Target, a bacterial ketosteroid isomerase-like protein: MNIKGKAEKTKKIIIEKPAPIFNSKGIAGDEINRKAPIPITLLEQYIAGWRMHDTNAILATLTPDCIVTESFGPVYRGHAYVKRWIAAWFAENGRILNWTIQDLQSLGDVETAEWTFHYTWRGEEKSFDGATIAKLHEGKILYLREYATTAPLYDWRGEWRPL

Starting binder, a 65-residue minibinder: MLDFDLDEDQEIIIIMKAPGKTIIFRGYKAGDKYYLFVTDSDGETYPKKFETLEALKEYIEAQIQ

Here is the predicted structure of the unmutated complex.
């Protein structure tokens, strides 16, 4: 599905440190052929809200009747339970050290991210790779489900690591 | 000072390029706050929150000095 209205509202400004401009037409005509970033996704905003410990920013990405599923089993239904979850997670000494998105896709009302989550919780520091599938309804996330890999990733060179 | 506005359905992308250095700023408004994703030359992205559009612009200006 094509999201024309959102893409058309993106303003792009490029700031280059100027070289001496003896041929500005050449410089302008040699515009850097770089892949433009996709429009800002609700999934990125959701993740950023967690990284900043910004409960209102997190809730603003979600429909009132949202369903948020963690890879460890809990299902949080609606803003009230998501708000209680956020408060409880940080009260258990939760700290997000980094939440890095390696891949982010948006097509129609579906947004997906692959990421690495590095955190402390209940006195332990952990890191794992995971993914999120978000399904939008009326411009907000109705459904958000997280998945996690079960083990650290490595390049397979012909032998499997011991478990 | 950078000349742009941000309404709730608008986004700004600012790409600063210098020799050996590229910084990408992606800005948006949500509620009464302004947000920025800053991607540095190493590819790391950091979220930032600002109370006003002017504060967001001042931050970007300081980074592109």
């Amino acid at each position: 599905m094509n999201i024309k209205g959102k893409a058309e509202k993106t303003k792009k400004i490029i700031i280059e440190k100027p070289a001496p401009i003896f041929n500005s037409k050449g410089i302008a005509g040699d515009e850097i052929n770089r892949k433009a970033p996709i429009p800002i996704t609700l999934l990125e905003q959701y993740i950023a809200g967690w990284r900043m410990h910004d409960t209102n920013a997190i809730l603003a990405t979600l429909t009132p009747d949202c369903i948020v599923t963690e890879s460890f089993g809990p299902v949080y239904r609606g803003h009230a339970y998501v708000k209680r979850w956020i408060a409880a997670w940080f009260a258990e000494n939760g700290r997000i050290l980094n939440w890095t998105i390696q891949d982010l896709q948006s097509l129609g009302d579906v947004e997906t991210a692959e990421w690495t989550f590095h955190y402390t919780w209940r006195g332990e520091e952990k890191s794992f790779d995971g993914a999120t599938i978000a399904k939008l309804h009326e411009g907000k996330i109705l459904y958000l489900r997280e998945y996690a890999t079960t083990a650290p990733l490595y390049d397979w060179r012909g032998e499997w690591r011991p478990l | 000072m950078l000349d742009f506005d941000l309404d709730e359905d608008q986004e700004i992308i600012i790409i600063m390029k210098a020799p050996g250095k590229t910084i990408i700023f992606r800005g948006y408004k949500a509620g009464d706050k302004y947000y920025l994703f800053v991607t540095d030359s190493d590819g790391e992205t950091y979220p930032k929150k600002f109370e006003t559009l002017e504060a967001l612009k001042e931050y970007i200006e300081a980074q592109i000095q």

In the starting complex, the binder's first strand and the loop before it paired, backbone to backbone, with target Lys9 through Lys17. Its other strands faced target Ile40, a helix bearing Glu44, Gln45, Ala48, Arg51 and Met52, and Asp54 just beyond. Nothing was measured at the bench; all structures and outcomes were computed.

## Variant 1

Met16Tyr/Phe37Leu tightened the predicted grip on the target and became the current lead. On the first strand, binder Tyr16 kept methionine's contact with target Ile15 and also reached Lys17. On the third, binder Leu37 touched only target Glu44, where phenylalanine had also met Ile40 and Ala48. The added ring or the slimmer leucine may have improved the fit, but their effects could not be separated.

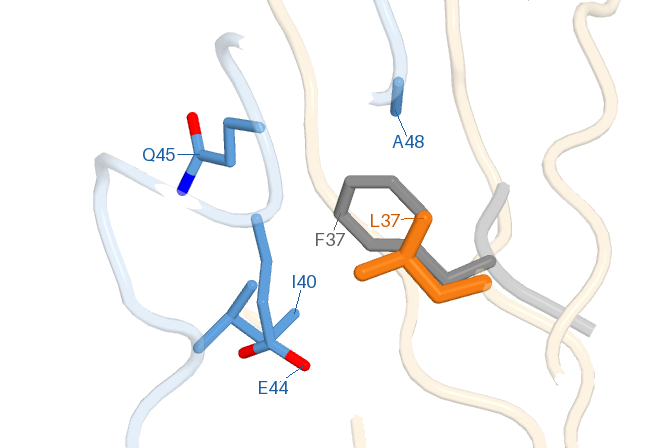
Phe37Leu near target Ile40, Glu44 and Ala48, with the old side chain gray, the new one orange and target residues blue. These views use one predicted model apiece and draw its polar contacts as dashes; only those that persist from model to model count as bonds in the text.

## Variant 2

For Phe4Trp/Thr45Val, the computed verdict was an equivalent binder, and the lead stood. Binder Phe4, in a loop, had rested on target Lys11, whereas tryptophan found no lasting partner. On the fourth strand, binder Val45 kept the hydrogen bond to target Arg51, which came from the backbone and needed no threonine hydroxyl.

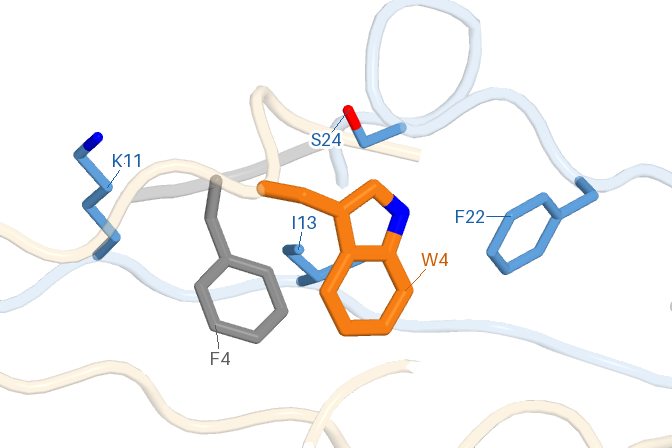
Phe4Trp beside target Lys11 and Ile13.

## Variant 3

The sequence containing Glu11Leu/Tyr16Asn was predicted to bind about as tightly as the lead and was not kept. Binder Leu11 gave up glutamate's hydrogen bonds, including one to the target Ile40 backbone, and lay against target Lys11 and Ile13. In a shifted pose, binder Asn16 hydrogen-bonded to target Ile15, Glu16 and Lys17, and binder Gln10 took over the pairing with target Lys9 and Lys11, perhaps compensating.

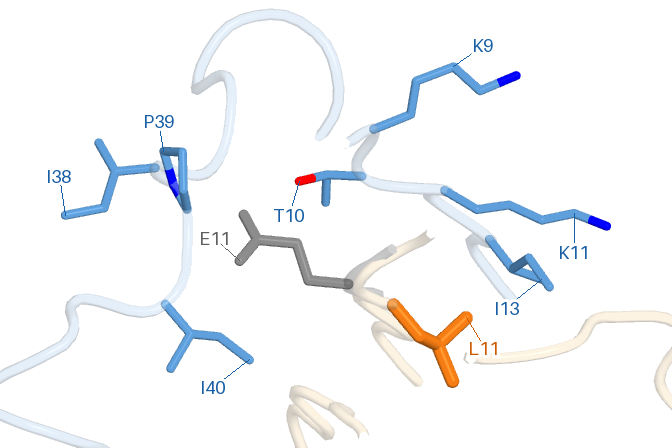
Glu11Leu among target Lys9, Lys11, Ile13 and Ile40.

## Variant 4

With Pro19Phe/Pro47Val in place, the modelled binder fell far short of the current lead. Binder Pro19, in a loop, had touched target Ala19, and Pro47, on the fourth strand, had nestled against target Ala48, Arg51 and Met52. The variant could not be placed reliably. Proline's compact shape or backbone restraint may have mattered at either site.

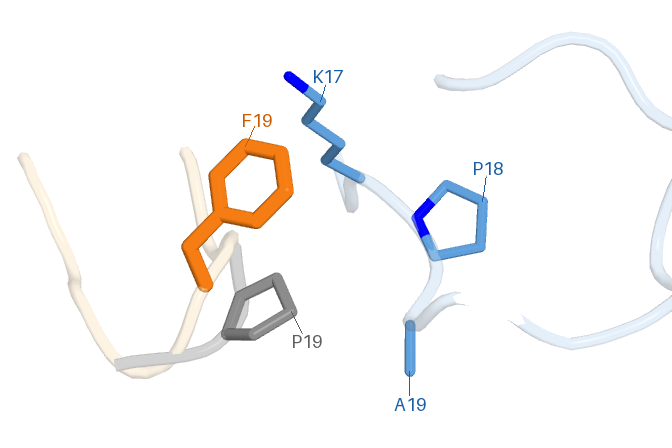
Pro19Phe laid onto the earlier pose, near target Lys17, Pro18 and Ala19.

## Variant 5

Predicted binding strength for Tyr28Gln/Lys49Gln was far below the lead's. Binder Tyr28, on the second strand, had covered target Ile40 and Gln45, while binder Lys49, on the fourth, had formed a salt bridge with target Asp54. No dependable complex emerged, plausibly because glutamine supplies neither a broad ring nor a positive charge.

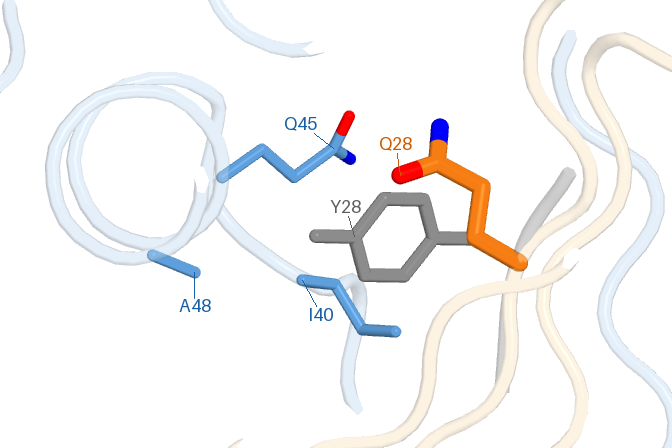
Tyr28Gln laid onto the earlier pose, by target Ile40, Gln45 and Ala48.

## Variant 6

Arg26Trp/Leu37Tyr loosened the modelled grip severely. Binder Arg26, on the second strand, had leaned on target Ile40 and paired with Glu44, which binder Leu37 also touched. The variant had no convincing placement. Two large aromatics may have crowded this patch while leaving the target's carboxylate without a counter-charge.

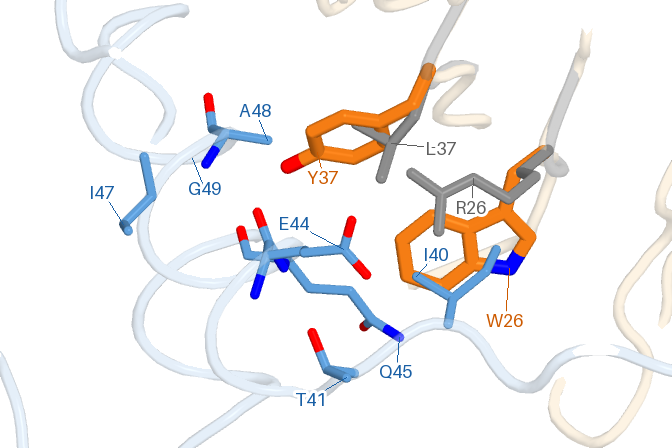
Arg26Trp/Leu37Tyr laid onto the earlier pose, facing target Ile40, Glu44 and Ala48.

## Variant 7

The computed verdict on Pro19Tyr/Pro47Trp was a greatly impaired binder. It docked differently, with binder Tyr19 adding target Pro20 to the Ala19 contact. Binder Trp47 kept target Ala48 and Met52 but exchanged Arg51 for Gln45. The indole may have been too large for proline's seat on the helix, although both prolines had again changed together.

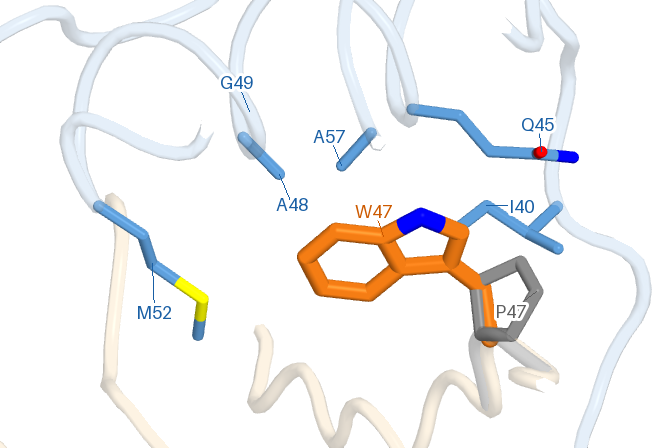
Pro47Trp near target Gln45, Ala48 and Met52, with the old binder laid onto the new pose.

## Variant 8

The sequence containing Arg26Lys/Tyr28Lys was predicted to bind far more loosely. The original pair had shared target Ile40 and reached Glu44 and Gln45; the lysines gave no trustworthy pose. Keeping a positive charge at binder position 26 was not enough, suggesting a need for arginine's forked hydrogen-bonding group, the neighbouring ring, or both.

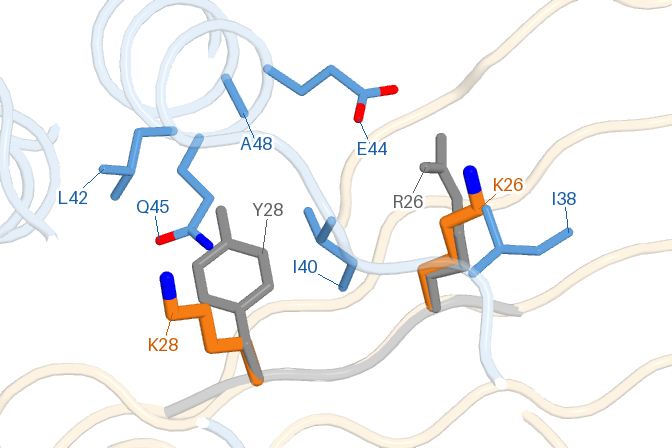
Arg26Lys/Tyr28Lys laid onto the earlier pose, over target Ile40, Glu44 and Gln45.

## Variant 9

With Leu37Phe/Lys49Arg, the binder was predicted to underperform the lead by a wide margin. As the pose shifted, binder residue 49 left target Asp54 for a salt bridge with Glu44, and binder residue 37 moved from target Glu44 toward Ala48, Met52 and Ala57. Even these conservative changes apparently upset the sheet's alignment on the helix.

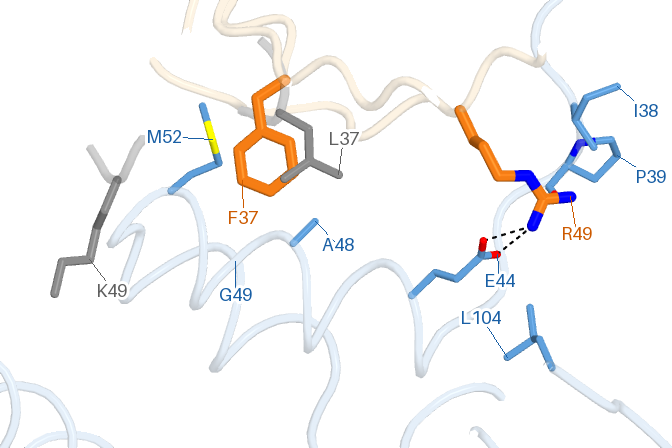
Leu37Phe/Lys49Arg with target Ile38, Glu44, Ala48 and Met52.

## Variant 10

Computed binding strength for Glu11Gln/Tyr46Glu was higher, making this the current lead. Binder Tyr46, on the fourth strand, had only grazed target Arg51, whereas glutamate formed a salt bridge with it. Binder Gln11 still rested on target Ile40 and hydrogen-bonded to its backbone, but lost glutamate's other contacts. The gain could have come from the new charge pair or from the neutral amide, which can both donate and accept hydrogen bonds.

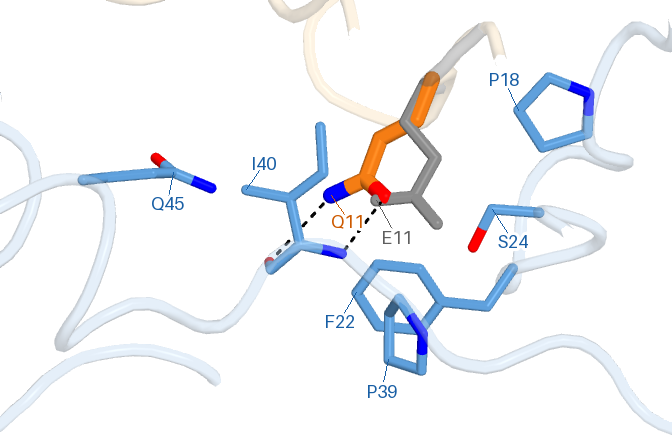
Glu11Gln near target Pro39 and Ile40, with the old binder laid onto the new pose.

## Variant 11

Gln11Tyr/Pro19Asn neither tightened nor loosened the predicted grip, so the lead stayed. In a shifted pose, binder Tyr11 lost the hydrogen bond to target Ile40 but gained one to Gln45, along with backbone pairing to Lys9 and Lys11, possibly an even trade. Binder residue 19, previously without a steady partner, merely brushed target Lys17.

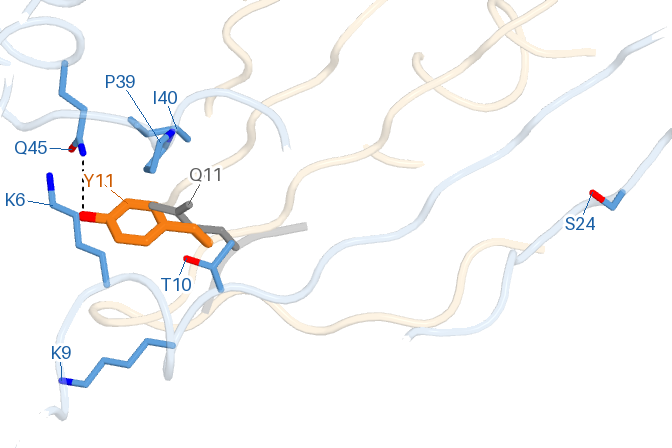
Gln11Tyr among target Lys6, Thr10, Ile40 and Gln45.

## Variant 12

Phe4Trp/Arg26Ile was modelled as a much weaker binder. Binder Ile26 still touched target Ile40 but could not form the salt bridge with Glu44, and the pose moved. Binder Trp4 only skimmed target Lys11 and Ile13. Because Phe4Trp had been tolerated in variant 2, losing arginine was the likelier cause.

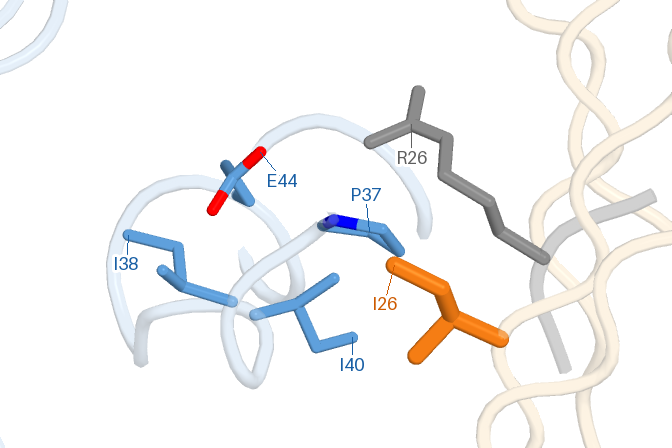
Arg26Ile beside target Ile38, Ile40 and Glu44.

## Variant 13

The sequence containing Asp3Tyr/Tyr16Glu bound more loosely in the prediction. Neither position had a steady contact in the current lead. Binder Tyr3 scarcely reached target Ile15, while binder Glu16 paired with the target Lys12 backbone and binder Gln11 lost target Ile40. The first strand appeared to have slipped out of register, which may explain the decline.

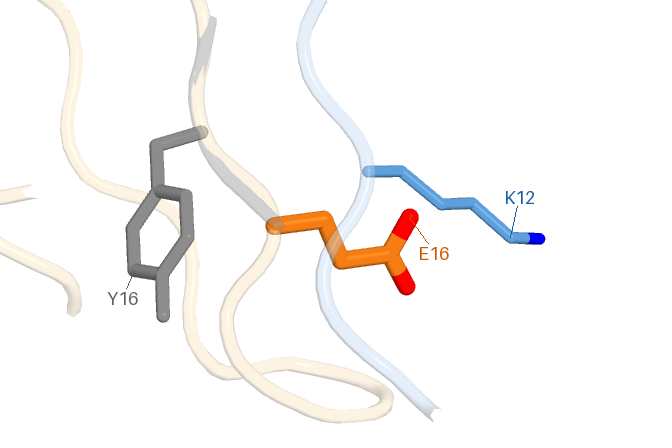
Tyr16Glu by target Lys12, with the old binder laid onto the new pose.

## Variant 14

With Tyr16Phe/Lys48Leu in place, the binder was predicted to match the lead and was not adopted. In a shifted pose, binder Phe16 settled against target Ile15 and Lys17, suggesting that the tyrosine hydroxyl was dispensable. Binder residue 48, on the fourth strand, stayed at the fringe of target Met52 with either side chain.

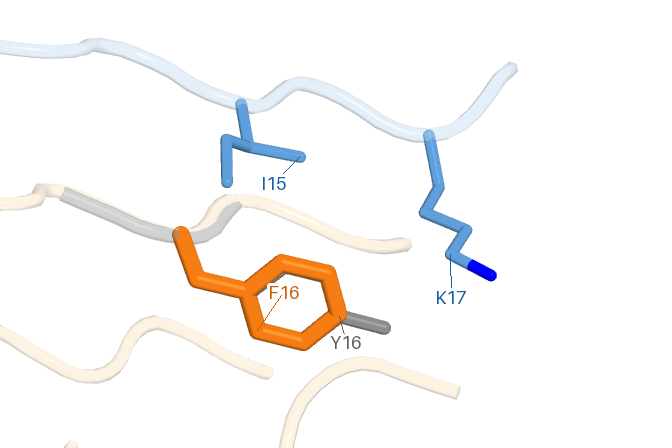
Tyr16Phe by target Ile15 and Lys17, with the old binder laid onto the new pose.

## Variant 15

Expected binding strength for Lys17Val/Ala18Arg was level with the lead, which remained. On the first strand, binder residue 17 swapped a salt bridge with target Glu31 for nonpolar contact with Ile32, perhaps of similar worth, and the pose shifted. Binder Arg18, like alanine, found no consistent partner.

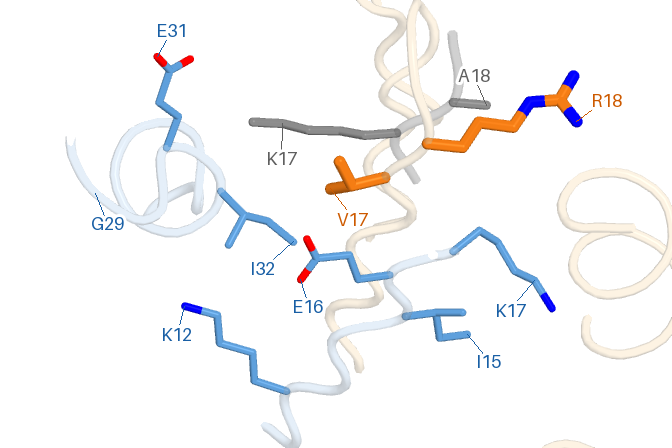
Lys17Val/Ala18Arg near target Glu16, Glu31 and Ile32.

## Variant 16

Gln11Glu/Tyr16Met, restoring two starting residues, loosened the predicted grip. In a shifted pose, binder Glu11 kept target Ile40 and recovered hydrogen bonds to Lys9, Thr10 and Lys11, while binder Met16 gained contact with target Lys17. These added contacts did not explain the loss.

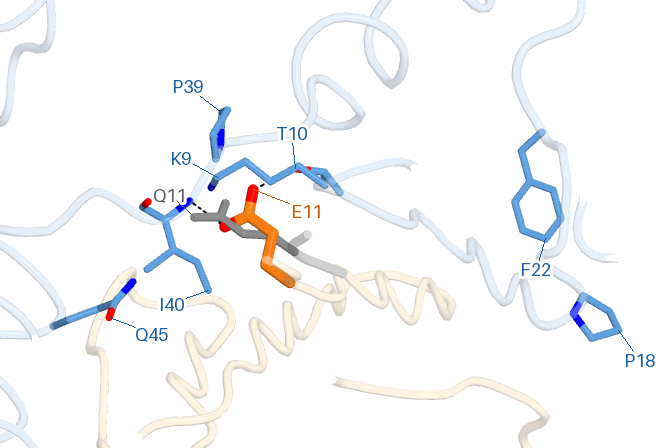
Gln11Glu among target Lys9, Thr10, Pro39 and Ile40.

## Variant 17

For Asp9Val/Glu46Tyr, the computed verdict was an equivalent binder, leaving the lead unchanged. Binder Tyr46 forfeited the salt bridge to target Arg51, while binder Val9, at a previously unengaged loop position, met target Lys11 as the pose moved. Either the new contacts compensated, or the bridge had contributed little to variant 10.

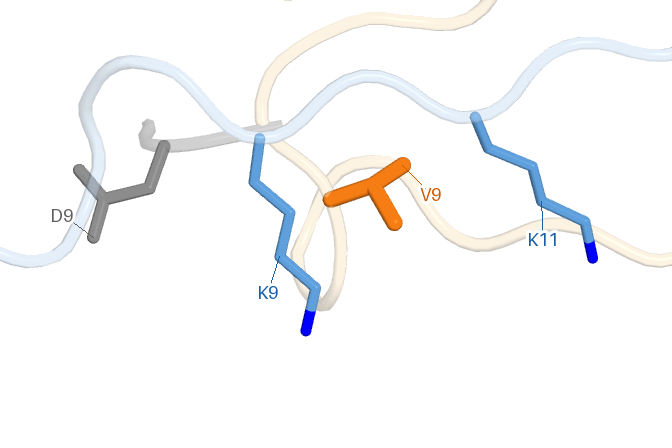
Asp9Val by target Lys9 and Lys11, with the old binder laid onto the new pose.

## Variant 18

The sequence containing Gln11Met/Tyr28Phe was predicted to bind less tightly. Binder Met11 spread across target Lys6, Thr10, Pro39 and Ile40 but lost the hydrogen bond to the Ile40 backbone. Binder Phe28 retained target Ile40 and Gln45 and added Lys6. Wider packing seemingly failed to replace the amide, the hydroxyl, or both.

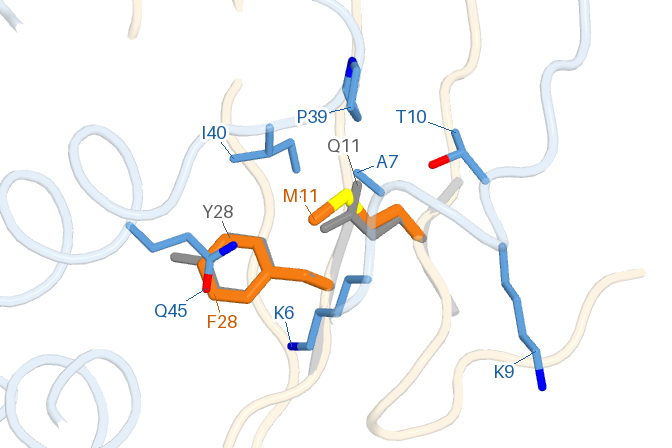
Gln11Met/Tyr28Phe near target Lys6, Ile40 and Gln45, with the old binder laid onto the new pose.

## Variant 19

With Gln11Ile/Gly27Met, the modelled binder fell far behind the lead. Binder Ile11 touched target Ile40 without glutamine's hydrogen bond, and binder Met27, like glycine, hardly reached it. The pose shifted, costing binder Leu37 and Lys49 their packing against target Glu44 and Asp54, respectively. Added bulk on the second strand may have disturbed the sheet, though neither mutation was tested alone.

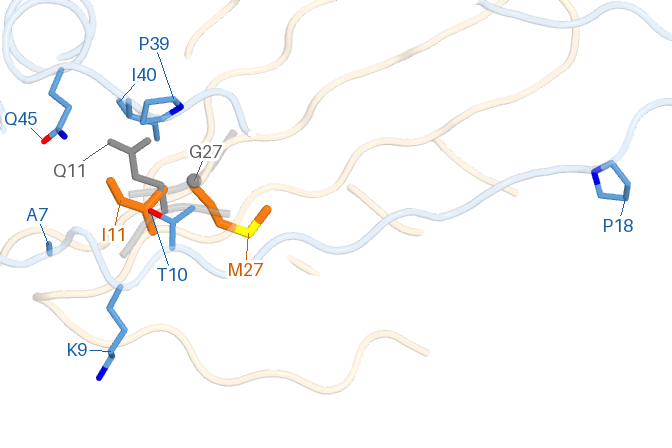
Gln11Ile/Gly27Met near target Lys9, Thr10 and Ile40.

## Final design

The best design was variant 10, carrying Glu11Gln/Met16Tyr/Phe37Leu/Tyr46Glu and predicted to bind far better than the start: MLDFDLDEDQQIIIIYKAPGKTIIFRGYKAGDKYYLLVTDSDGETEPKKFETLEALKEYIEAQIQ

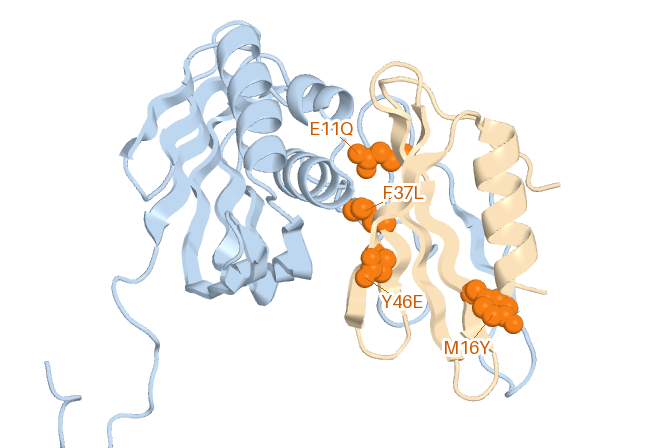
The final complex, with the target pale blue, the binder pale orange and side chains differing from the start as orange spheres.

## What this target wants

The predictions favored a sheet laid across target Ile40 and the adjoining helix, with nonpolar packing flanked by charge pairs. Binder Arg26 and Lys49 supplied positive charges for target Glu44 and Asp54. Between them, aromatic binder Tyr28 covered target Ile40 and Gln45, and compact binder Pro47 fitted target Ala48, Arg51 and Met52. Binder Ile14 on target Ile15, and binder Tyr35 on target Met52, Asp54 and Ala57, also formed part of the interface but were never varied.

On the binder, the predictions also favored a neutral hydrogen-bonding residue at 11 and a modest leucine at 37. Position 16 accepted tyrosine, phenylalanine or asparagine, and the salt bridges from 17 and 46 appeared replaceable. Because mutations came in pairs, the cautions are inferences: avoid replacing binder Arg26, Tyr28, Pro47 or Lys49, adding bulk at 27 or 37, or placing an acid at 16.